# Designing a minibinder for a Bacillota prohead protease

The target is a prohead protease from Bacillota.

Target sequence: MINKLVIDTLKPLGIPVGFQKYSGSDTTYITFHEYLQSGEEFEEDEEAFTGHYVQVDIWSKADYTTLASNIKALLIAAGFQRLNEADFYEPDTGLYHKGLKFYYLESKEVD

Starting binder: QEAEELLNRILEKFQSLFIRIRRAIRRAAKGNPDDPEEIMEGLFEGAQDAMKRLDELAKEKGEDSDIIKIIKKIMEKQMDKYYKIFKKIAKQ

Computed backbone of the complex, before any changes:
């Protein structure tokens, strides 16, 4: 399951990671969600692989440059492919926001 | 800044290894498996090179060797996992 993979891979960072949302009080946290899922067919039988498109969002009032680099390194090491990234600032909350997009090809095991 | 760019280049090389093994898995699933010995040698040689470059980067900056160790452990684990999937499919 892709959600568990993301959570487990990012766990060493020691920063809260929430699926879709974060309800705590930390001023630096990570959220993620899958925004597209695609099937990969081989031969005529069935989908043997599933492509997952995942967005990982960093929310922080502080500089997140090192955190972003570590997130990218951990997910790439786990087999994610980095697609793109963008930076935003939310004037209403004073939070900086970085969005990172990844692709992961999940293999469906036979037997 | 320079360290971040060097890290990105190392990670891009590692991404290419995942592309290679995924391609080998797709070819095996279509009945055209590559030689397992060639895949194993290429995959683990490339992974060892990426890990060596990570060690050089960590030494150069004198920083955060704990995160580098974690990255290396994940790389090894995931490459081994994908190679096992390849072998299972190539065997049919």
């Amino acid at each position: 399951m892709i959600n568990k993979l993301v959570i487990d891979t990012l766990k060493p960072l020691g920063i809260p990671v929430g699926f879709q949302k974060y309800s705590g009080s930390d001023t630096t946290y990570i959220t993620f969600h899958e925004y597209l899922q695609s099937g990969e067919e081989f031969e005529e039988d069935e989908e043997a692989f599933t492509g997952h498109y995942v967005q990982v969002d960093i929310w922080s009032k502080a500089d997140y440059t090192t955190l972003a680099s570590n997130i990218k390194a951990l997910l790439i090491a786990a087999g994610f492919q980095r697609l793109n990234e963008a930076d935003f600032y939310e004037p209403d909350t004073g939070l900086y926001h970085k969005g990172l997009k990844f692709y992961y090809l999940e293999s469906k095991e036979v037997d | 800044q320079e360290a971040e760019e060097l890290l990105n280049r190392i990670l891009e090389k590692f991404q290419s290894l995942f592309i290679r093994i995924r391609r080998a898995i797709r070819r095996a699933a279509k009945g055209n498996p590559d030689d397992p010995e060639e895949i194993m040698e290429g995959l683990f040689e490339g992974a060892q090179d990426a890990m060596k470059r990570l060690d050089e980067l960590a030494k150069e900056k004198g920083e955060d060797s704990d995160i580098i160790k974690i990255i290396k452990k994940i790389m090894e684990k995931q490459m081994d996992k994908y190679y096992k999937i390849f072998k299972k499919i190539a065997k049919q």

All structures and binding effects described here are computed predictions, and none has been measured.

## Candidate 1

What happens when the binder takes L11F and Q15Y in helix 1 and I67L in helix 3?

The modelled interaction gets weaker, so the starting binder remains the working design. Phe11 keeps leucine's contacts, and Leu67 adds target Asn70. Tyr15, however, loses glutamine's hydrogen bond to the backbone of target Arg82, and the binder shifts. That lost bond may contribute.

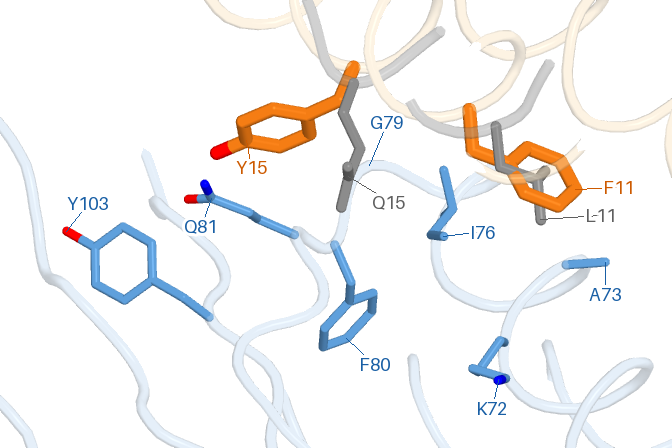
Q15Y and L11F near target Ala73, Ile76, Phe80 and Gln81, with old side chains gray, new ones orange and target residues blue. Here and below, any dashes link polar atoms that lie close in one sampled model; the text goes by what most predictions agree on, which may be fewer bonds.

## Candidate 2

How do G62P and I67F, both in helix 3, fare?

The pair is expected to enhance affinity and enters the working design. Ile67 touched only target Leu74, whereas Phe67 also covers Asn70 and Ala73. The broad ring plausibly buries more of this target helix, although Pro62, which makes no lasting contact, could help indirectly.

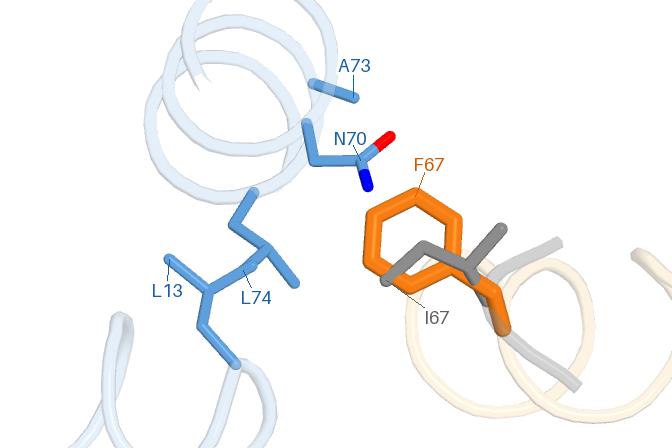
I67F beside target Asn70, Ala73 and Leu74.

## Candidate 3

What follows from L11R and F18L in helix 1, with Q92E at the C-terminus?

This candidate is far less likely to bind, by the model. Arg11 keeps leucine's contacts with target Ala73 and Ile76 but brings a positive charge close to Lys72, so repulsion is a reasonable suspect. Leu18 only grazes target Gly79, Glu92 stays clear of the target, and the binder moves.

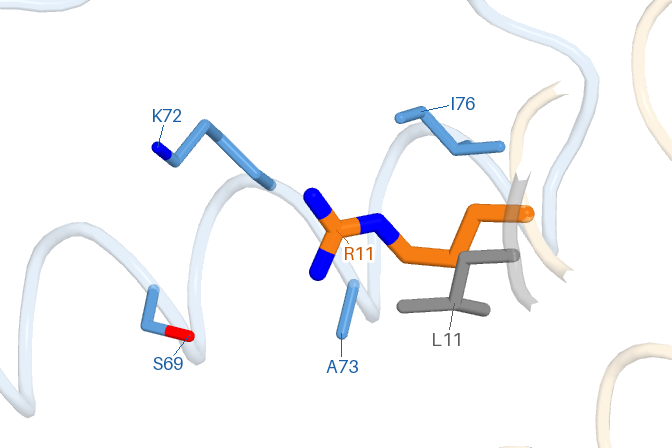
L11R beside target Lys72, Ala73 and Ile76.

## Candidate 4

Do R22L in helix 1 and I70T and K81L in helix 3 change the prediction?

The result is about level, and the working design stands. Leu22 still rests on target Leu105 but cannot make arginine's hydrogen bond to the Gly79 backbone. Thr70 retains target Pro12, while Leu81 largely withdraws from Val110.

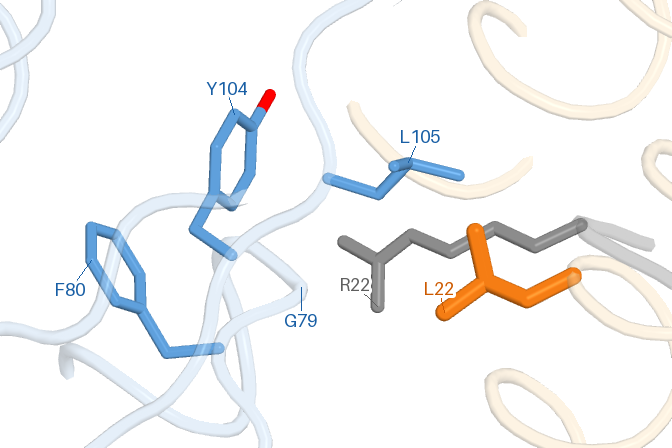
R22L near target Gly79 and Leu105.

## Candidate 5

What about R22Y in helix 1 with Y82D in helix 3?

Predicted binding hardly moves, and neither is kept. Tyr22 trades the bond to target Gly79 for packing against Tyr103. Asp82 loses tyrosine's hydrogen bonds to target Tyr104 and the Leu105 backbone. Either those bonds matter little or the new packing compensates.

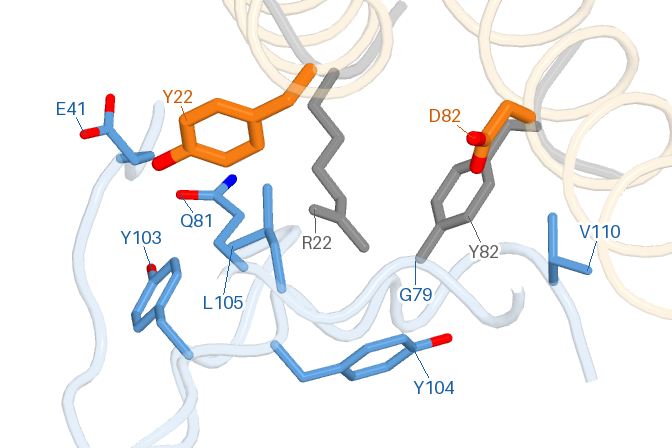
R22Y and Y82D near target Tyr103, Tyr104 and Leu105.

## Candidate 6

Where do F18Y in helix 1 and Q78E in helix 3 lead?

The modelled interaction is much the same, so the working design stays. Tyr18 lies against target Gly79 as phenylalanine did. Glu78 still touches target Ala78 but, lacking glutamine's amide donor, loses the hydrogen bond to its backbone.

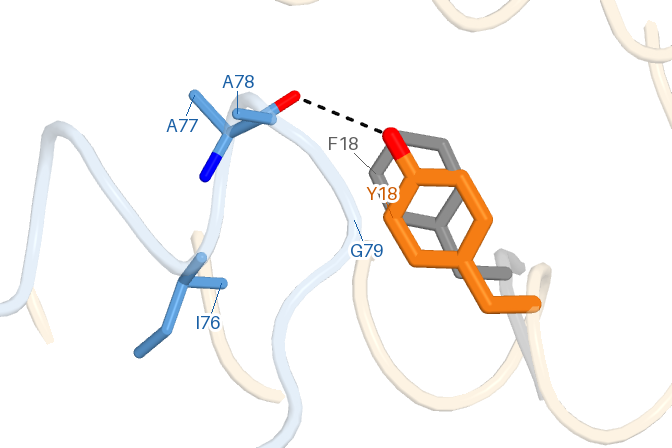
F18Y near target Ala78 and Gly79.

## Candidate 7

How does helix 1 respond to R22A and A29K?

Expected affinity is essentially unchanged, and the pair is set aside. Ala22 loses target Gly79 and Leu105, and Lys29 gives up alanine's contact with Phe42. With leucine, tyrosine and alanine all tolerated, Arg22 appears dispensable.

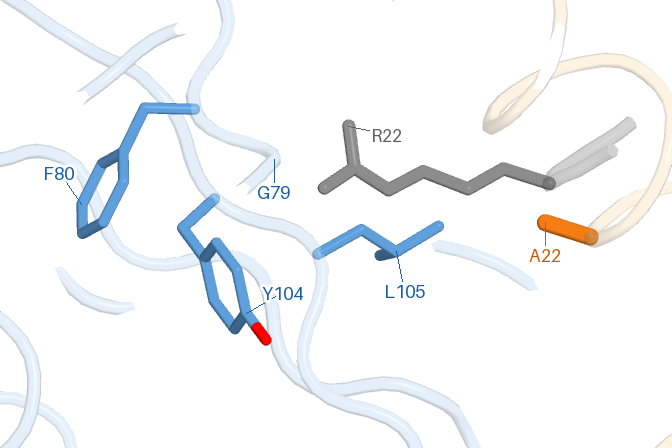
R22A near target Gly79 and Leu105.

## Candidate 8

What do F67P and I71M do in helix 3?

They are expected to reduce affinity sharply. Pro67 loses all of phenylalanine's contacts, and proline can also distort a helix. Met71 keeps target Ala73 but drops Leu74 and Ala77. Thinner coverage of this target helix probably explains the decline.

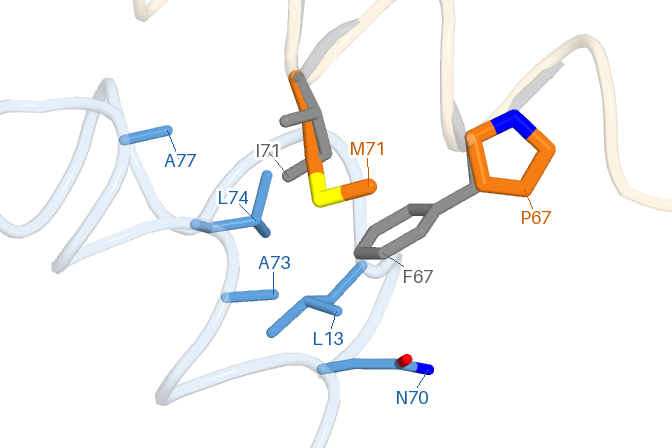
I71M and F67P opposite target Asn70, Ala73, Leu74 and Ala77.

## Candidate 9

What is the effect of A29D in helix 1 and M75R in helix 3?

The candidate is far inferior by the score, and the model cannot place it reliably. Previously, Ala29 touched target Phe42 and Met75 brushed Ala77. Charges may suit these nonpolar spots poorly, but Lys29 was tolerated, and the cause remains unresolved.

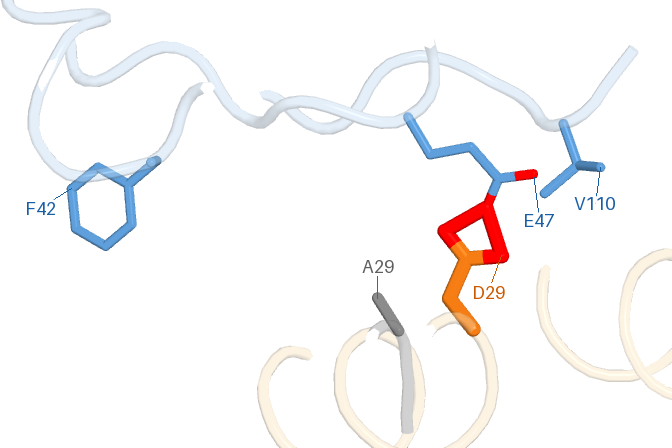
A29D near target Phe42 and Glu47.

## Candidate 10

How do L11Y in helix 1 and Q92R at the C-terminus compare with the working design?

They roughly tie with it in the model and are not adopted. Tyr11 keeps target Ala73 but loses Ile76, and Arg92 finds no lasting partner. Position 11 apparently has room for a neutral ring.

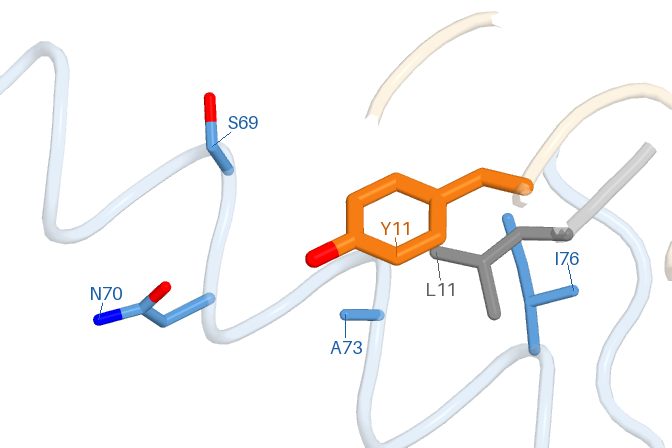
L11Y near target Ala73 and Ile76.

## Candidate 11

What comes of R26V in helix 1 and I74L in helix 3?

The modelled interaction gets stronger, and both join the working design. Val26 exchanges a salt bridge with target Glu40 for packing on Phe49. Binder Leu74 keeps isoleucine's contacts with target Ala77 and Ala78 and also reaches the target's own Leu74. Both add hydrophobic contact, so either could be responsible.

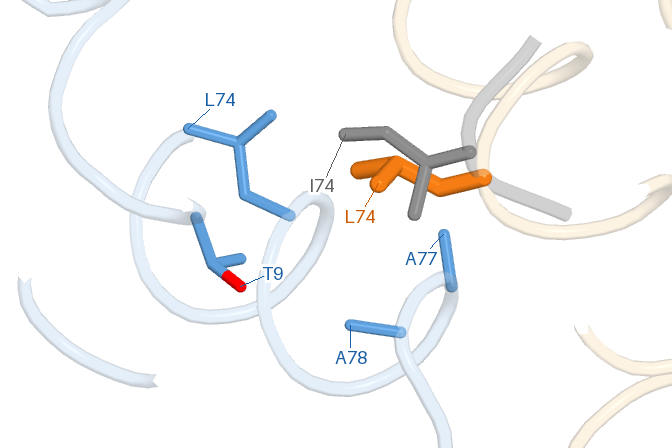
I74L against target Leu74, Ala77 and Ala78.

## Candidate 12

What happens with F18V in helix 1 and I71V and K91A in helix 3?

This candidate is more likely to bind, by the model, and becomes the working design. Val18 still meets target Gly79, Val71 only skims the residues that isoleucine packed against, and position 91 remains free. Binder Phe14 gains target Ile76, and Ala29 gains Phe42. Smaller side chains may let the helices settle, but the contacts give no clear explanation.

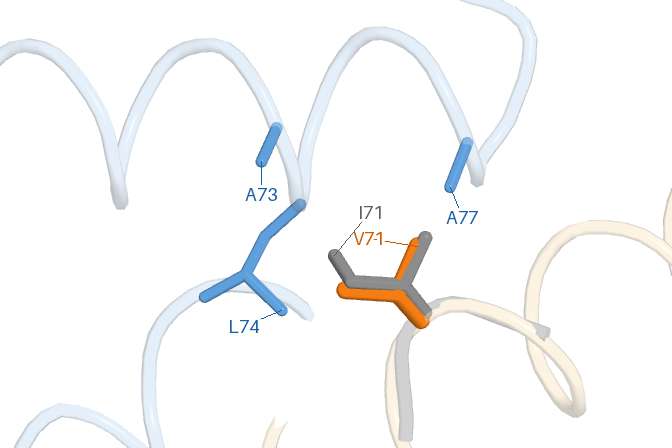
I71V near target Ala73, Leu74 and Ala77.

## Candidate 13

How do F14M and I25A in helix 1 combine with L74N in helix 3?

Predicted affinity holds about steady, so nothing is carried forward. Met14 keeps target Ile76 and Ala77, and Ala25 keeps Phe49. Asn74 retains only Ala77, a loss perhaps offset by a new salt bridge from binder Glu12 to target Arg82.

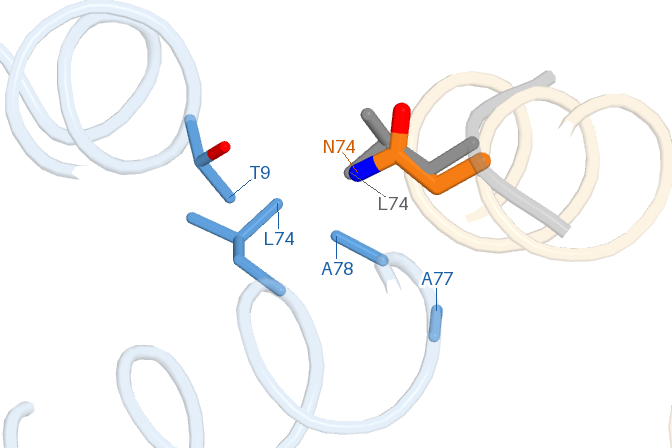
L74N near target Leu74, Ala77 and Ala78.

## Candidate 14

What results from F14K in helix 1 and K81F in helix 3?

The modelled interaction gets much weaker. Lys14 scarcely reaches target Ile76 and Ala77, a nonpolar patch that phenylalanine and methionine both covered. Phe81 keeps target Val110 but forfeits lysine's hydrogen bond to Tyr104 and salt bridge to Asp111. Leu81 was tolerated in an earlier design, which tentatively points to Lys14.

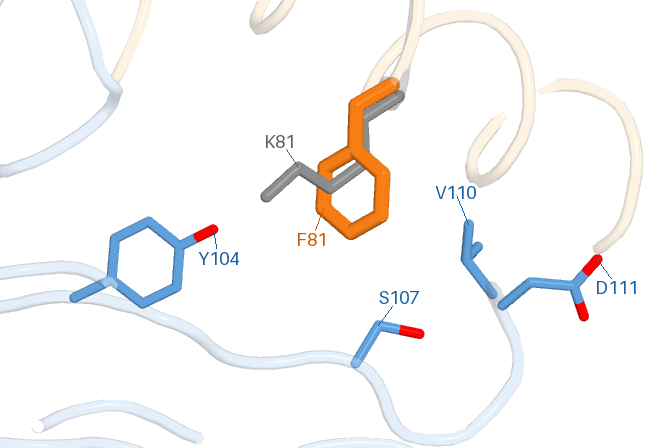
K81F near target Tyr104, Val110 and Asp111.

## Candidate 15

How does helix 3 take L74F and I85R?

The pair is expected to reduce affinity. Phe74 leaves target Leu74 and reaches Thr9. Arg85 replaces isoleucine's packing on target Phe49, Ser107 and Val110 with a hydrogen bond to the Glu109 backbone. The binder shifts, possibly because of the bulkier ring, the lost packing or both.

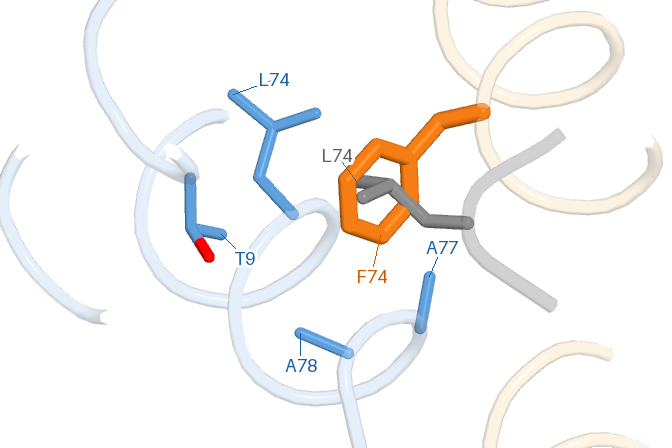
L74F among target Thr9, Leu74, Ala77 and Ala78.

## Candidate 16

What do L11A in helix 1 and F44M in helix 2 contribute?

The candidate is comparable by the score, leaving the working design in place. Ala11 keeps target Ile76 but loses Ala73 and Ala77, while binder Asn8 gains a hydrogen bond to the backbone of target Ser69. Position 44 stays outside the interface. Bulk at position 11 seems optional.

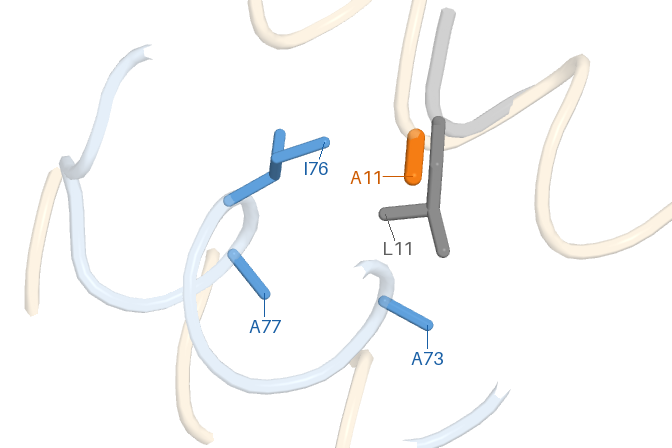
L11A near target Ala73, Ile76 and Ala77.

## Candidate 17

What follows from Q15T in helix 1 with I70F and V71F in helix 3?

By the model, this candidate is much less likely to bind, and its position is uncertain. It replaces Gln15, which bonded to the backbone of target Arg82, and puts rings where Ile70 met target Pro12 and Val71 skimmed the target helix. Crowding and the removed amide are both plausible causes.

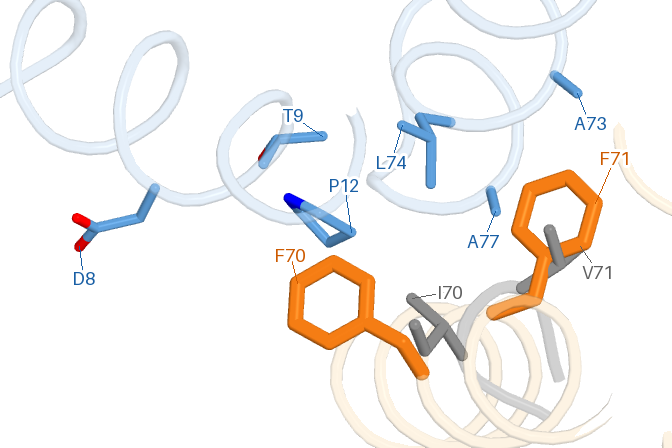
I70F and V71F near target Pro12, Ala73, Leu74 and Ala77.

## Candidate 18

How do L11R and V26I in helix 1 fare alongside F67K in helix 3?

Expected affinity falls steeply, and no dependable binding arrangement emerges. Leu11 and Phe67 both packed around target Ala73, while Val26 had only light contacts. Two positive charges on this largely nonpolar surface, near target Lys72, are the likeliest difficulty.

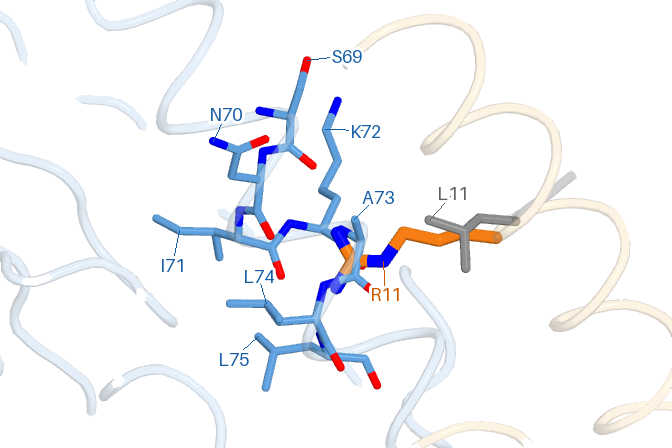
L11R near target Lys72 and Ala73, with the variant overlaid on the earlier design's pose.

## Candidate 19

What happens with L11Q in helix 1 and L74F in helix 3?

The candidate is inferior by the score. Gln11 loses target Ala77 but hydrogen-bonds to the Ala73 backbone. Phe74 leaves target Leu74 and Ala78 for Thr9 and Pro12. Both Phe74 candidates shift the binder, suggesting that the ring fits poorly, though it is never tried alone.

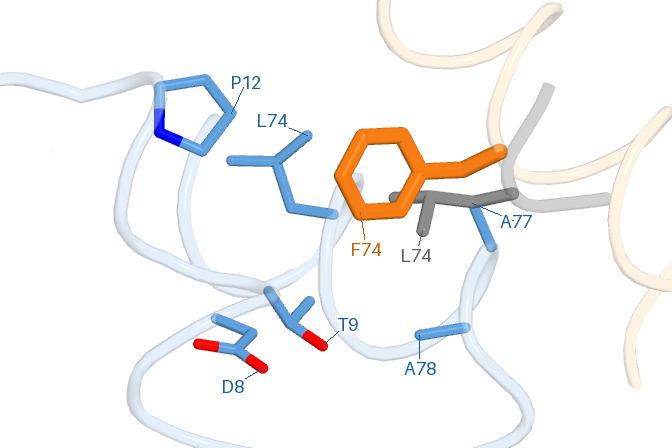
L74F near target Thr9, Pro12 and Ala77.

## What this target wants

Candidate 12 is the best overall, far superior to the start by the score and with a confidently predicted interface. It carries F18V, R26V, G62P, I67F, I71V, I74L and K91A.

Final binder: QEAEELLNRILEKFQSLVIRIRRAIVRAAKGNPDDPEEIMEGLFEGAQDAMKRLDELAKEKPEDSDFIKIVKKLMEKQMDKYYKIFKKIAAQ

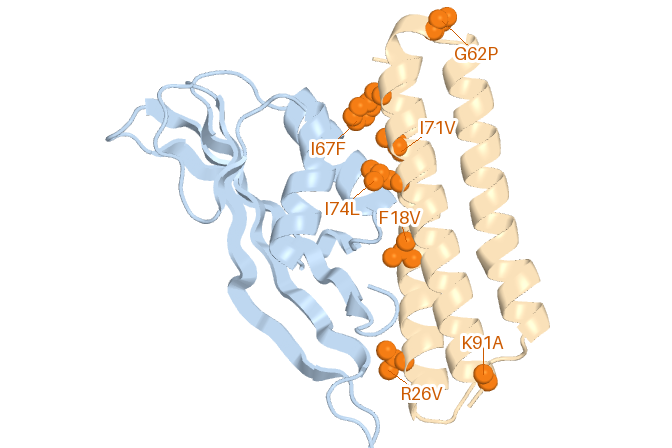
The final complex, with the target pale blue, the binder pale orange and side chains that differ from the start as orange spheres.

The predictions favor nonpolar coverage of the target helix from Asn70 to Ala78. On the binder, that means phenylalanine at 67, leucine at 74, phenylalanine or methionine at 14, and an uncharged residue at 11. Compact valines at 18, 26 and 71 accompany the gains, though none is isolated.

Around that core, the predictions favor keeping binder Gln15 for its bond to the target Arg82 backbone and Ile85 for its packing on target Phe49, Ser107 and Val110. Binder Lys81 and Lys88 pair with target Asp111 and Glu109, but those bridges appear less critical, and position 22 is permissive.

The combinations that the predictions disfavor include positive charge at binder position 11, 14, 67, 75 or 85, aspartate at 29, proline at 67, and phenylalanine at 70, 71 or 74.